Editing a nanobody against a family 25 carbohydrate-binding domain

The starting design was a 120-residue nanobody that sat against a family 25 carbohydrate-binding domain from Pelotomaculum, using both its CDR loops and its framework. All structures and outcomes described here were computed, and none was measured. Residues are numbered sequentially along each chain, not by an antibody scheme.

Target sequence: MYNQGWSDQQRGVQVKALNPQASDITVYYTGLLNKAGATQVFLHAGFGDPKHWSITEDYRMQRTPEGWKKSFNMEDHTVSFCFRDSGNNWDNNNGNNWTYRIT

Starting nanobody: QVQLVESGGGLVQAGGSLRLSCAASGSIFIFDRMGWYRQAPGKQREVVATSKSDGGALYADSVKGRFTISRDNDKNTVDLQMNNLKPEDTADYYCRAVREISGGLSDVYWGQGTQVTVSS

Predicted complex (target, then binder):
């Protein structure tokens, strides 16, 4: 793993780059929805301007022993994201979301 | 070797339309993603529209409702229909294709670009 990620331990979110260009990343999630026993978690991502989510994806995350993960290609140099379960419960960092930026 | 070749750029007056086309050659596989990006002078390259192999299409807010991306998996082509063009759409337009590979990594391919100029 390359040193172009970060960790929000309190909220159970971690980002790791999979290559030196950070064009492929993995998001790990162990936060509120996981603690509540969600059977499916989705990563809701928006690429580009964090304040204007124009290119959005809704990724089904893969279950792991620790929680949830999803690897994906960065469509732009910035991605903002939050999480939801199958019951439309959201973990959006109290409205702030999370943001990862290549550079 | 995979090559992406764009076509359809040119000069058009505001309010007009253009259709861009991108053909992938040298590939025997279907890309997981094909899309269009643009770069205006002095600006960062930005995503315009993306099309997934399973039919999903996504658009930047600035082009939503005016641009339509379409994909032909059999021909490995992706087209961008641009309607109601505005001077701010002036940019070099680039085709991008992504193939997901093992370990969560991707192969990413870019075309050489096609110039779109929208005059007032």
């Amino acid at each position: 793993m390359y040193n172009q990620g970060w960790s929000d331990q309190q909220r159970g979110v971690q980002v790791k780059a999979l290559n030196p260009q950070a064009s492929d990343i993995t998001v790990y999630y162990t936060g509120l929805l996981n603690k509540a026993g969600a059977t499916q978690v989705f990563l809701h991502a928006g690429f580009g301007d964090p304040k204007h989510w124009s290119i959005t994806e809704d990724y089904r995350m893969q279950r792991t022993p620790e929680g949830w993960k999803k690897s994906f290609n960065m469509e732009d140099h910035t991605v903002s994201f939050c999480f939801r379960d199958s019951g439309n419960n959201w973990d959006n960092n109290n409205g702030n979301n999370w943001t990862y930026r290549i550079t | 070797q995979v090559q992406l070749v764009e076509s359809g750029g040119g000069l058009v007056q505001a309010g007009g339309s253009l259709r861009l086309s991108c053909a992938a050659s040298g590939s025997i596989f279907i890309f997981d993603r094909m899309g269009w990006y643009r770069q205006a002078p002095g600006k960062q390259r930005e995503v315009v529209a993306t099309s997934k192999s399973d039919g999903g299409a996504l658009y930047a807010d600035s082009v939503k409702g005016r641009f339509t991306i379409s994909r032909d998996n059999d021909k490995n082509t992706v087209d961008l229909q641009m309607n109601n063009l505005k001077p701010e759409d002036t940019a070099d337009y680039y085709c991008r294709a992504v193939r997901e590979i093992s370990g969560g990594l991707s192969d990413v391919y870019w075309g050489q670009g096609t110039q779109v100029t929208v005059s007032s």

The nanobody's Arg33 (CDR1) and Arg96 (CDR3) formed salt bridges with target Glu75, to which framework Tyr37 was hydrogen bonded. Arg96 also donated hydrogen bonds to target Asn73 and the Met74 backbone. In CDR2, Lys52 paired with target Glu57, and Leu58 lay against target Ile55 and Glu57. From CDR3, Val98 rested on target Asn73, Leu105 covered target Leu18, and Ser106 hydrogen bonded to target Asp24. Framework Gln44, Val47 and Asp61 met the target around His77, Asp76, Ile55 and Ser54.

Each trial edited the working design, meaning the best nanobody up to that point, and was compared with it. Edits were carried forward only when they improved on it.

1. Given p.Tyr59Thr + p.Arg96Lys, the nanobody was predicted to bind worse, and its position on the target became uncertain. Tyr59, in CDR2, had only grazed target Ser54 and Ile55, whereas Arg96 had engaged target Asn73, Met74 and Glu75 together. Lysine keeps the charge but lacks the broad guanidinium group that can serve several acceptors. That was a plausible cause, although the edits were not separated.

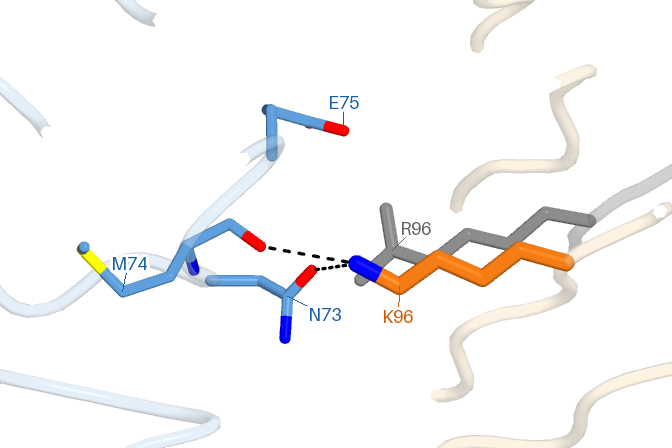
The p.Arg96Lys edit beside target Asn73, Met74 and Glu75, with the old side chain gray, the new one orange and target residues blue. Throughout, dashed lines are the polar contacts of just the one model drawn; the description keeps to bonds found in a majority of the models.

2. When p.Arg33Ile was introduced, the modelled complex was far weaker, with no dependable binding mode. Arg33 had lain along target Glu75 and paired with its carboxylate. Isoleucine is short, branched and nonpolar, so it probably left that acid without one of its main partners.

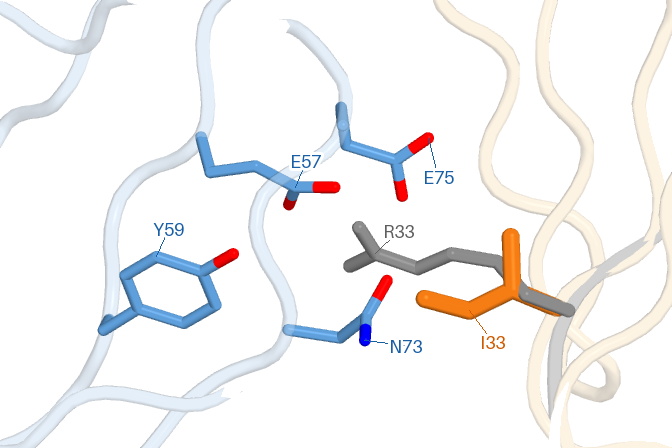
The p.Arg33Ile edit, overlaid on the earlier pose, with target Glu57, Tyr59, Asn73 and Glu75.

3. With p.Arg96Ile + p.Gly104Arg in place, the nanobody fell far short of the working design in the prediction and could not be placed reliably. Isoleucine could supply none of Arg96's polar bonds. Gly104, in CDR3, had skimmed target Leu18, Asp24 and Ser71, where an arginine might have been crowded. Either edit could have been responsible.

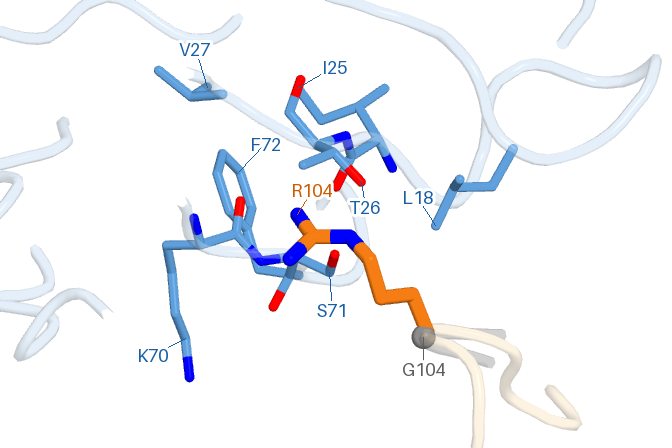
The p.Gly104Arg edit, overlaid on the earlier pose, near target Leu18, Thr26, Lys70 and Ser71.

4. With p.Arg96Gln, the computed association seemed to deteriorate sharply, and no convincing pose emerged. Glutamine can donate hydrogen bonds, but it is shorter than arginine and neutral. Polarity alone was apparently not enough to reach target Asn73 and the Met74 backbone while also compensating Glu75.

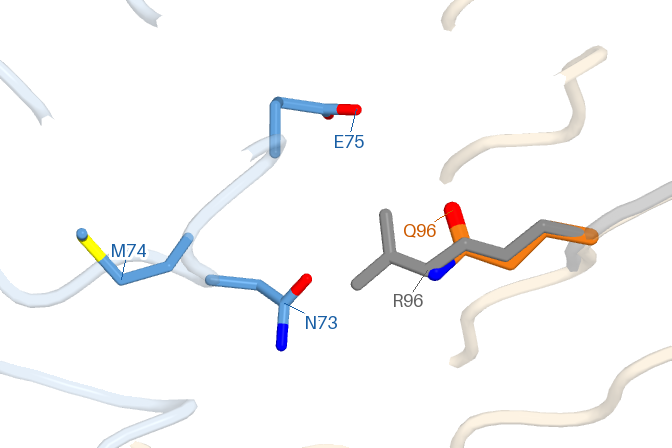
The p.Arg96Gln edit, overlaid on the earlier pose, with target Asn73, Met74 and Glu75.

5. Given p.Gly104Asp + p.Leu105Val, the nanobody was expected to bind much worse, and its docking was unresolved. The aspartate put a negative charge near target Asp24, while valine shortened the side chain that had rested on target Leu18. Repulsion and lost packing were both reasonable explanations, and this pair could not distinguish them.

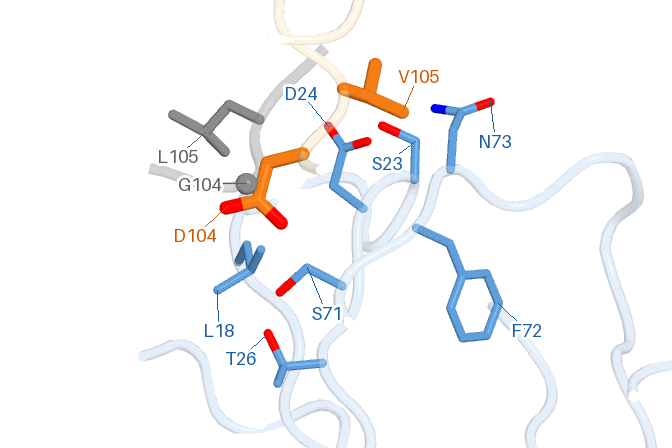
The p.Gly104Asp + p.Leu105Val edits, overlaid on the earlier pose, near target Leu18, Asp24, Ser71 and Asn73.

6. When p.Lys52Ser was introduced, the predicted complex was weaker and its geometry doubtful. Lys52 had reached from CDR2 to form a salt bridge with target Glu57. Serine has neither the length nor the charge for that, which suggested that this second acid also contributed to holding the nanobody.

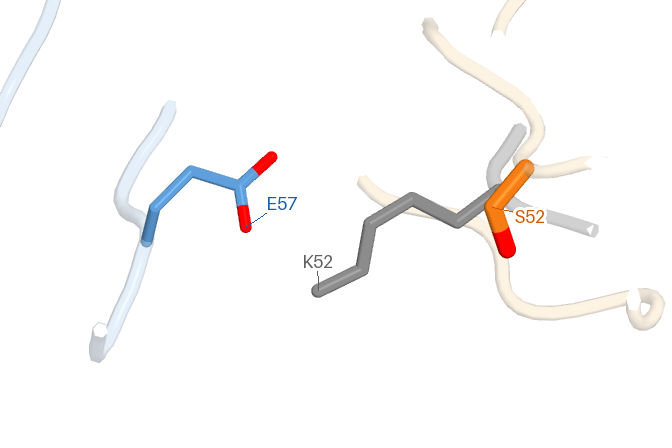
The p.Lys52Ser edit with target Glu57.

7. With p.Tyr59Val + p.Leu105Lys in place, the nanobody outperformed the working design in the prediction, and both edits were kept. Val59 brushed target Ser54 and Ile55 much as tyrosine had. Lys105 traded leucine's packing against target Leu18 for light contact with Leu18, Asn19 and Asp24, where a positive charge may have suited the nearby acid. Elsewhere, the nanobody's Arg33 gained a hydrogen bond to target Asn73, and its Thr50 settled against target Glu75 and hydrogen bonded to it. Neither edit could be credited alone.

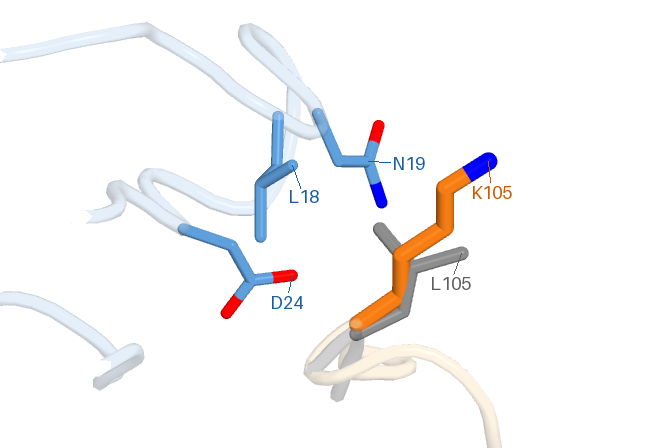
The p.Leu105Lys edit with target Leu18, Asn19 and Asp24.

8. With p.Val59Ala + p.Gly104Ser, the modelled association seemed to decline steeply, leaving no trustworthy pose. Both original residues had touched the target only lightly, so the contacts did not explain so large a drop. Glycine permits backbone angles that other residues resist, and CDR3 may have needed that freedom, but the alanine could also have mattered.

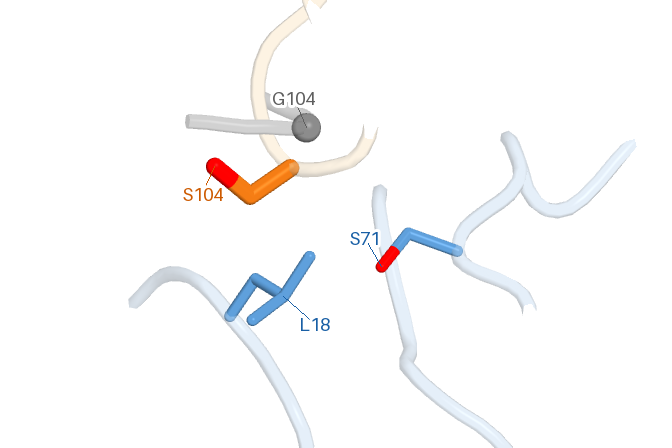
The p.Gly104Ser edit with target Leu18 and Ser71.

9. Given p.Arg33Tyr, the nanobody was predicted to bind far worse and found no consistent placement. Arg33 had by then been bonding to target Asn73 as well as Glu75. Tyrosine offers bulk and a hydroxyl but, like isoleucine, no charge, so the position appeared to need a basic side chain.

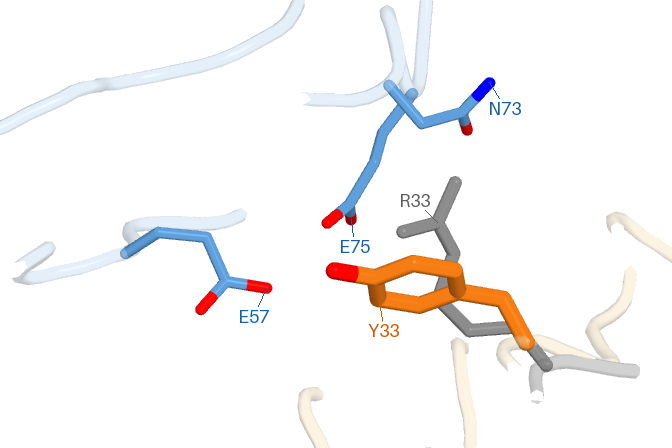
The p.Arg33Tyr edit with target Glu57, Asn73 and Glu75.

10. When p.Leu58Phe + p.Gly103Tyr was introduced, the computed complex was much weaker and its arrangement unclear. Leu58 had fitted against target Ile55 and Glu57, and Gly103, in CDR3, had just reached target Leu18. A ring at either place might have crowded the interface, and losing the glycine might also have reshaped the loop.

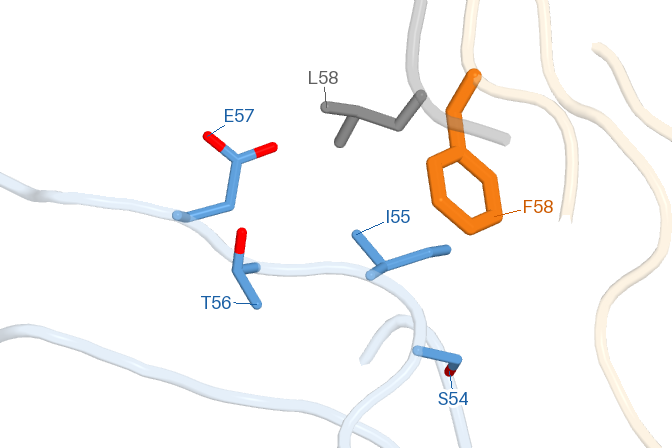
The p.Leu58Phe edit with target Ser54, Ile55, Thr56 and Glu57.

11. With p.Ser106Lys in place, the nanobody was predicted to underperform the working design badly, and its pose was unreliable. Ser106 had hydrogen bonded to target Asp24 through its hydroxyl, and to Asn19 and Asp24 through its backbone. Although lysine complements an aspartate in charge, it was probably a poor fit where a small hydroxyl had bonded at such close range.

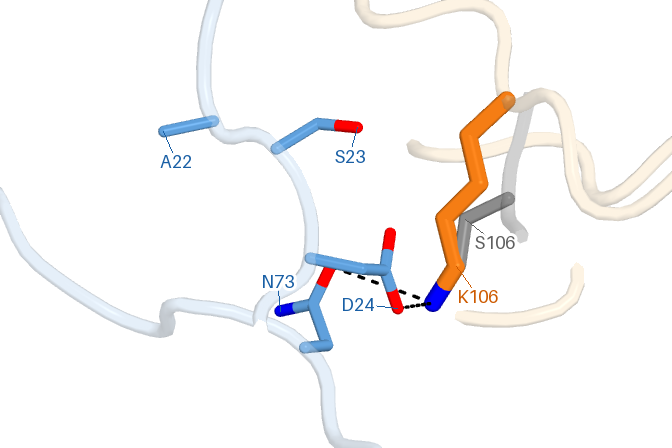
The p.Ser106Lys edit with target Ala22, Ser23, Asp24 and Asn73.

12. With p.Arg96Leu, the predicted association seemed to worsen greatly, with no well-defined binding mode. Leucine could mimic part of arginine's aliphatic stem but none of its head group. It presumably left target Asn73, the Met74 backbone and Glu75 facing a hydrocarbon where they had had a donor.

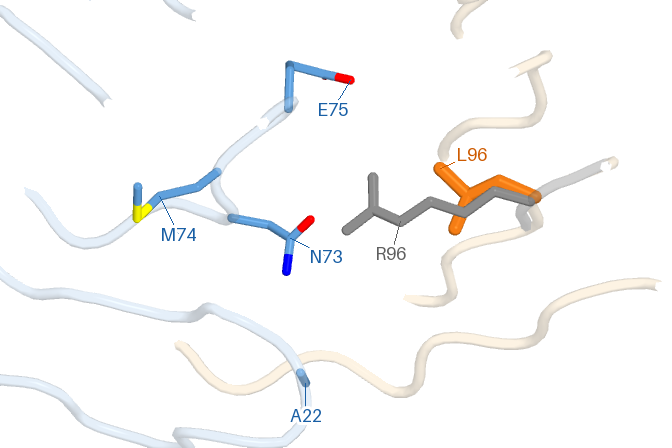
The p.Arg96Leu edit, overlaid on the earlier pose, with target Ala22, Asn73, Met74 and Glu75.

13. Given p.Lys105Asn, the nanobody was expected to bind far worse, and its placement was in doubt. Lysine's light contacts with target Leu18, Asn19 and Asp24 hardly accounted for that. Both leucine and lysine had been accommodated here, so a longer aliphatic stretch beside Leu18 may have mattered, perhaps helped by lysine's charge.

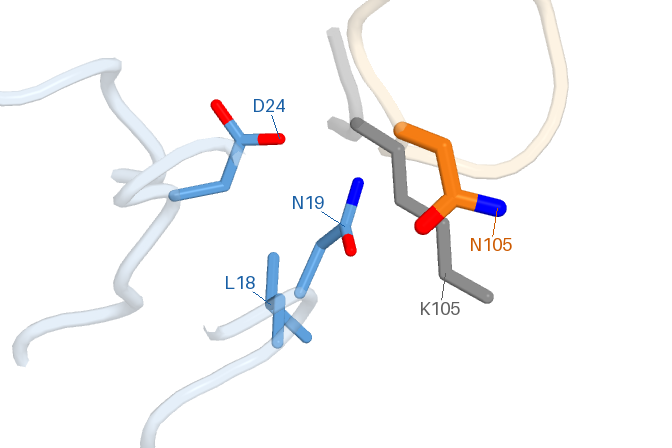
The p.Lys105Asn edit, overlaid on the earlier pose, with target Leu18, Asn19 and Asp24.

14. When p.Arg96Trp was introduced, the modelled complex was far weaker and lacked a credible pose. Tryptophan is large and has a ring NH, but it is rigid and uncharged. Together with the other replacements, it suggested that target Asn73, Met74 and Glu75 called for arginine's combination of reach, charge and hydrogen-bond donors.

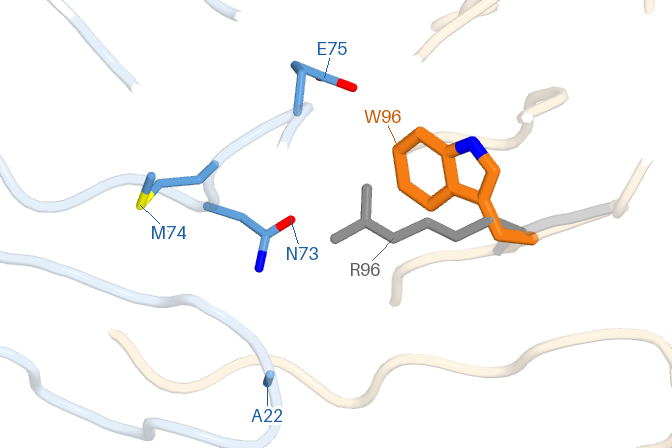
The p.Arg96Trp edit, overlaid on the earlier pose, with target Ala22, Asn73, Met74 and Glu75.

15. With p.Glu100Tyr in place, the nanobody was predicted to outperform the working design, and the edit was carried forward. Glu100, in CDR3, had made no persistent contact, and tyrosine only grazed target Asn73. Meanwhile the nanobody's Arg33 lost its hydrogen bond to Asn73 and gained a salt bridge with target Glu57. The benefit may have come less from the ring than from removing a negative charge near an acidic surface.

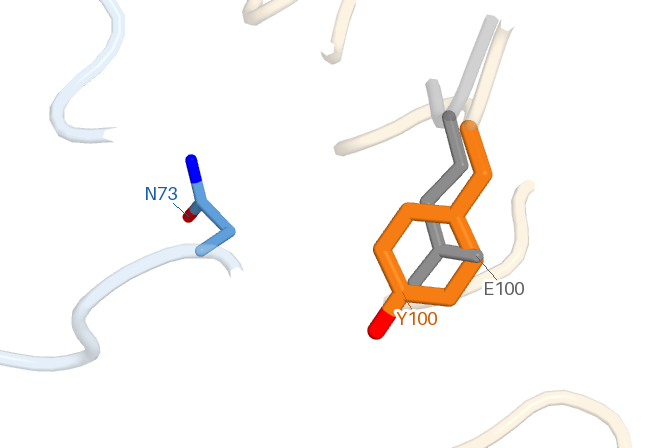
The p.Glu100Tyr edit with target Asn73.

16. With p.Thr50Arg, the computed association seemed to improve, and this variant became the working design. Thr50, in CDR2, had reached only target Glu75. Arginine stayed against that residue, formed salt bridges with both Glu57 and Glu75, and hydrogen bonded to the target's Thr56 backbone. The nanobody's Asp61, Lys105 and Ser106 gained packing against target Ser54, Asn19 and Asn73, respectively. In exchange, its Tyr37 lost the hydrogen bond to the Glu75 side chain, Arg96 lost its salt bridge, and Leu58 no longer lay against Glu57. Spanning the two acids with one long cation apparently outweighed those losses.

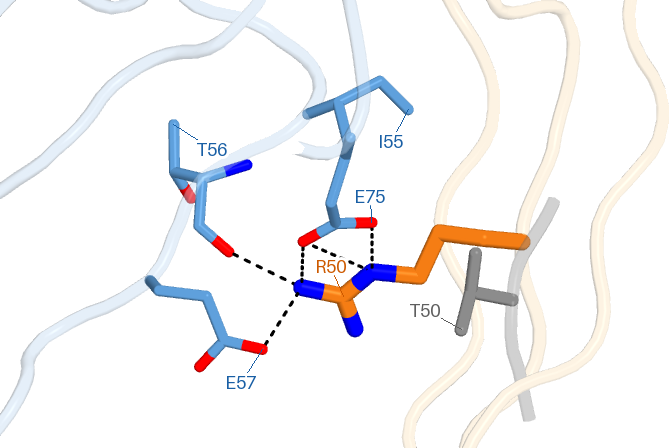
The p.Thr50Arg edit with target Ile55, Thr56, Glu57 and Glu75.

17. Given p.Arg50Asn + p.Ser106Ala, the nanobody was predicted to bind much worse, with no settled orientation. Asparagine is too short and too neutral to bridge target Glu57 and Glu75, and alanine lacks the hydroxyl that had bonded to target Asp24. Polar contacts were removed in two separate places, so their shares of the loss were unknown.

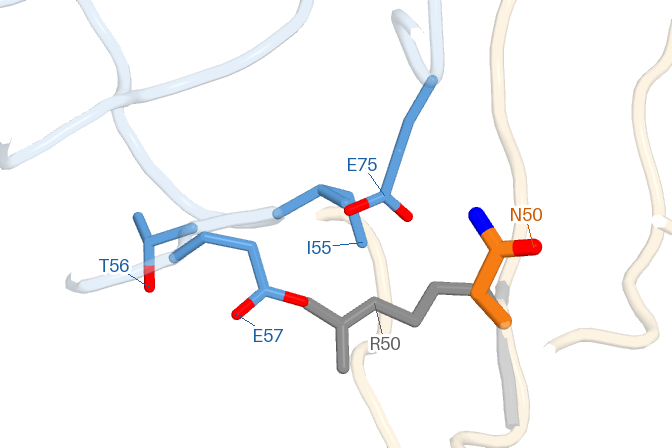
The p.Arg50Asn edit, overlaid on the earlier pose, with target Ile55, Thr56, Glu57 and Glu75.

18. When p.Val59Tyr was introduced, restoring the starting residue, the predicted complex was weaker. Both side chains only skimmed target Ser54 and Ile55, and the differences lay elsewhere. The nanobody's Tyr100 gained packing against target Phe72 and Asn73 and a hydrogen bond to the Asn73 backbone. However, its Asp61 lost both packing and a backbone hydrogen bond with target Ser54, and Lys105 came away from target Leu18. Valine thus seemed to help indirectly, perhaps by letting the nanobody seat better.

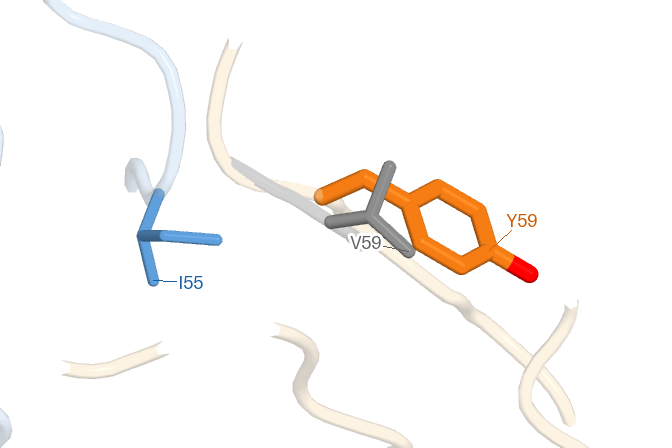
The p.Val59Tyr edit with target Ile55.

19. With p.Ser53Lys + p.Leu58Phe in place, the nanobody underperformed the working design in the prediction. Position 53, in CDR2, made no lasting contact as either residue. Phe58 extended leucine's contact with target Ile55 to Ser54, while the nanobody's Arg50 gained packing against Ile55 and its Ser106 a hydrogen bond to target Asn73. But framework Tyr37 lost its packing against target Glu75, and Val47 lost its packing and backbone hydrogen bond with target Asp76. The larger ring may have eased the framework off that loop, though it was never tested alone.

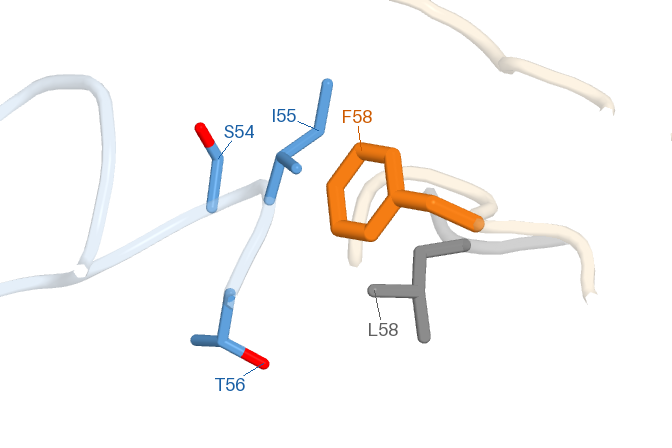
The p.Leu58Phe edit with target Ser54, Ile55 and Thr56.

The best design overall was that of trial 16, carrying p.Thr50Arg + p.Tyr59Val + p.Glu100Tyr + p.Leu105Lys. It was predicted to bind far better than the starting nanobody, and its interface was modelled with confidence.

Final nanobody: QVQLVESGGGLVQAGGSLRLSCAASGSIFIFDRMGWYRQAPGKQREVVARSKSDGGALVADSVKGRFTISRDNDKNTVDLQMNNLKPEDTADYYCRAVRYISGGKSDVYWGQGTQVTVSS

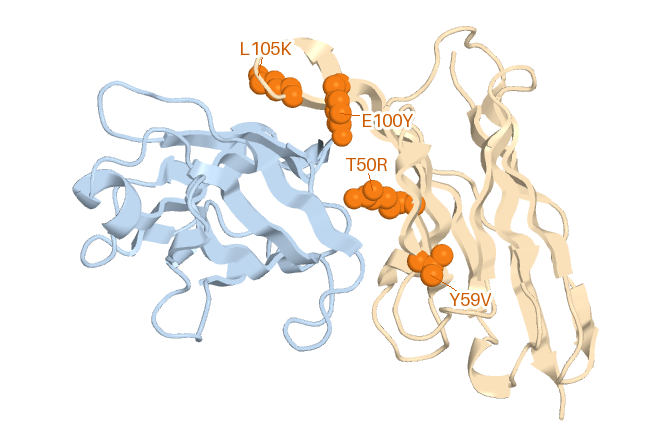
The whole final complex, with the target pale blue, the nanobody pale orange and the side chains that differ from the start as orange spheres.

Against this target, the predictions favored long, basic side chains around Glu75 in its loop and Glu57 in its strand. In the final model, the nanobody's Arg33 paired with Glu75, Lys52 with Glu57, and Arg50 with both. Arg96 hydrogen bonded to target Asn73 and the Met74 backbone, and no tested replacement matched it. Near target Leu18, Asn19 and Asp24, the preference was for a long side chain at nanobody position 105, with lysine in the best design, and a small hydroxyl at 106.

Around these polar anchors, the predictions favored keeping the nanobody's Tyr37 and Val47 against target Glu75 and Asp76, Leu58 against Ile55, and Asp61 against Ser54. Valine was preferred to tyrosine at position 59, and tyrosine to glutamate at 100. The changes to avoid were neutral replacements for the basic anchors, asparagine at 105 and lysine at 106. Phenylalanine at 58 and replacement of Gly103 or Gly104 also looked unfavorable, although those were only ever tried alongside another edit.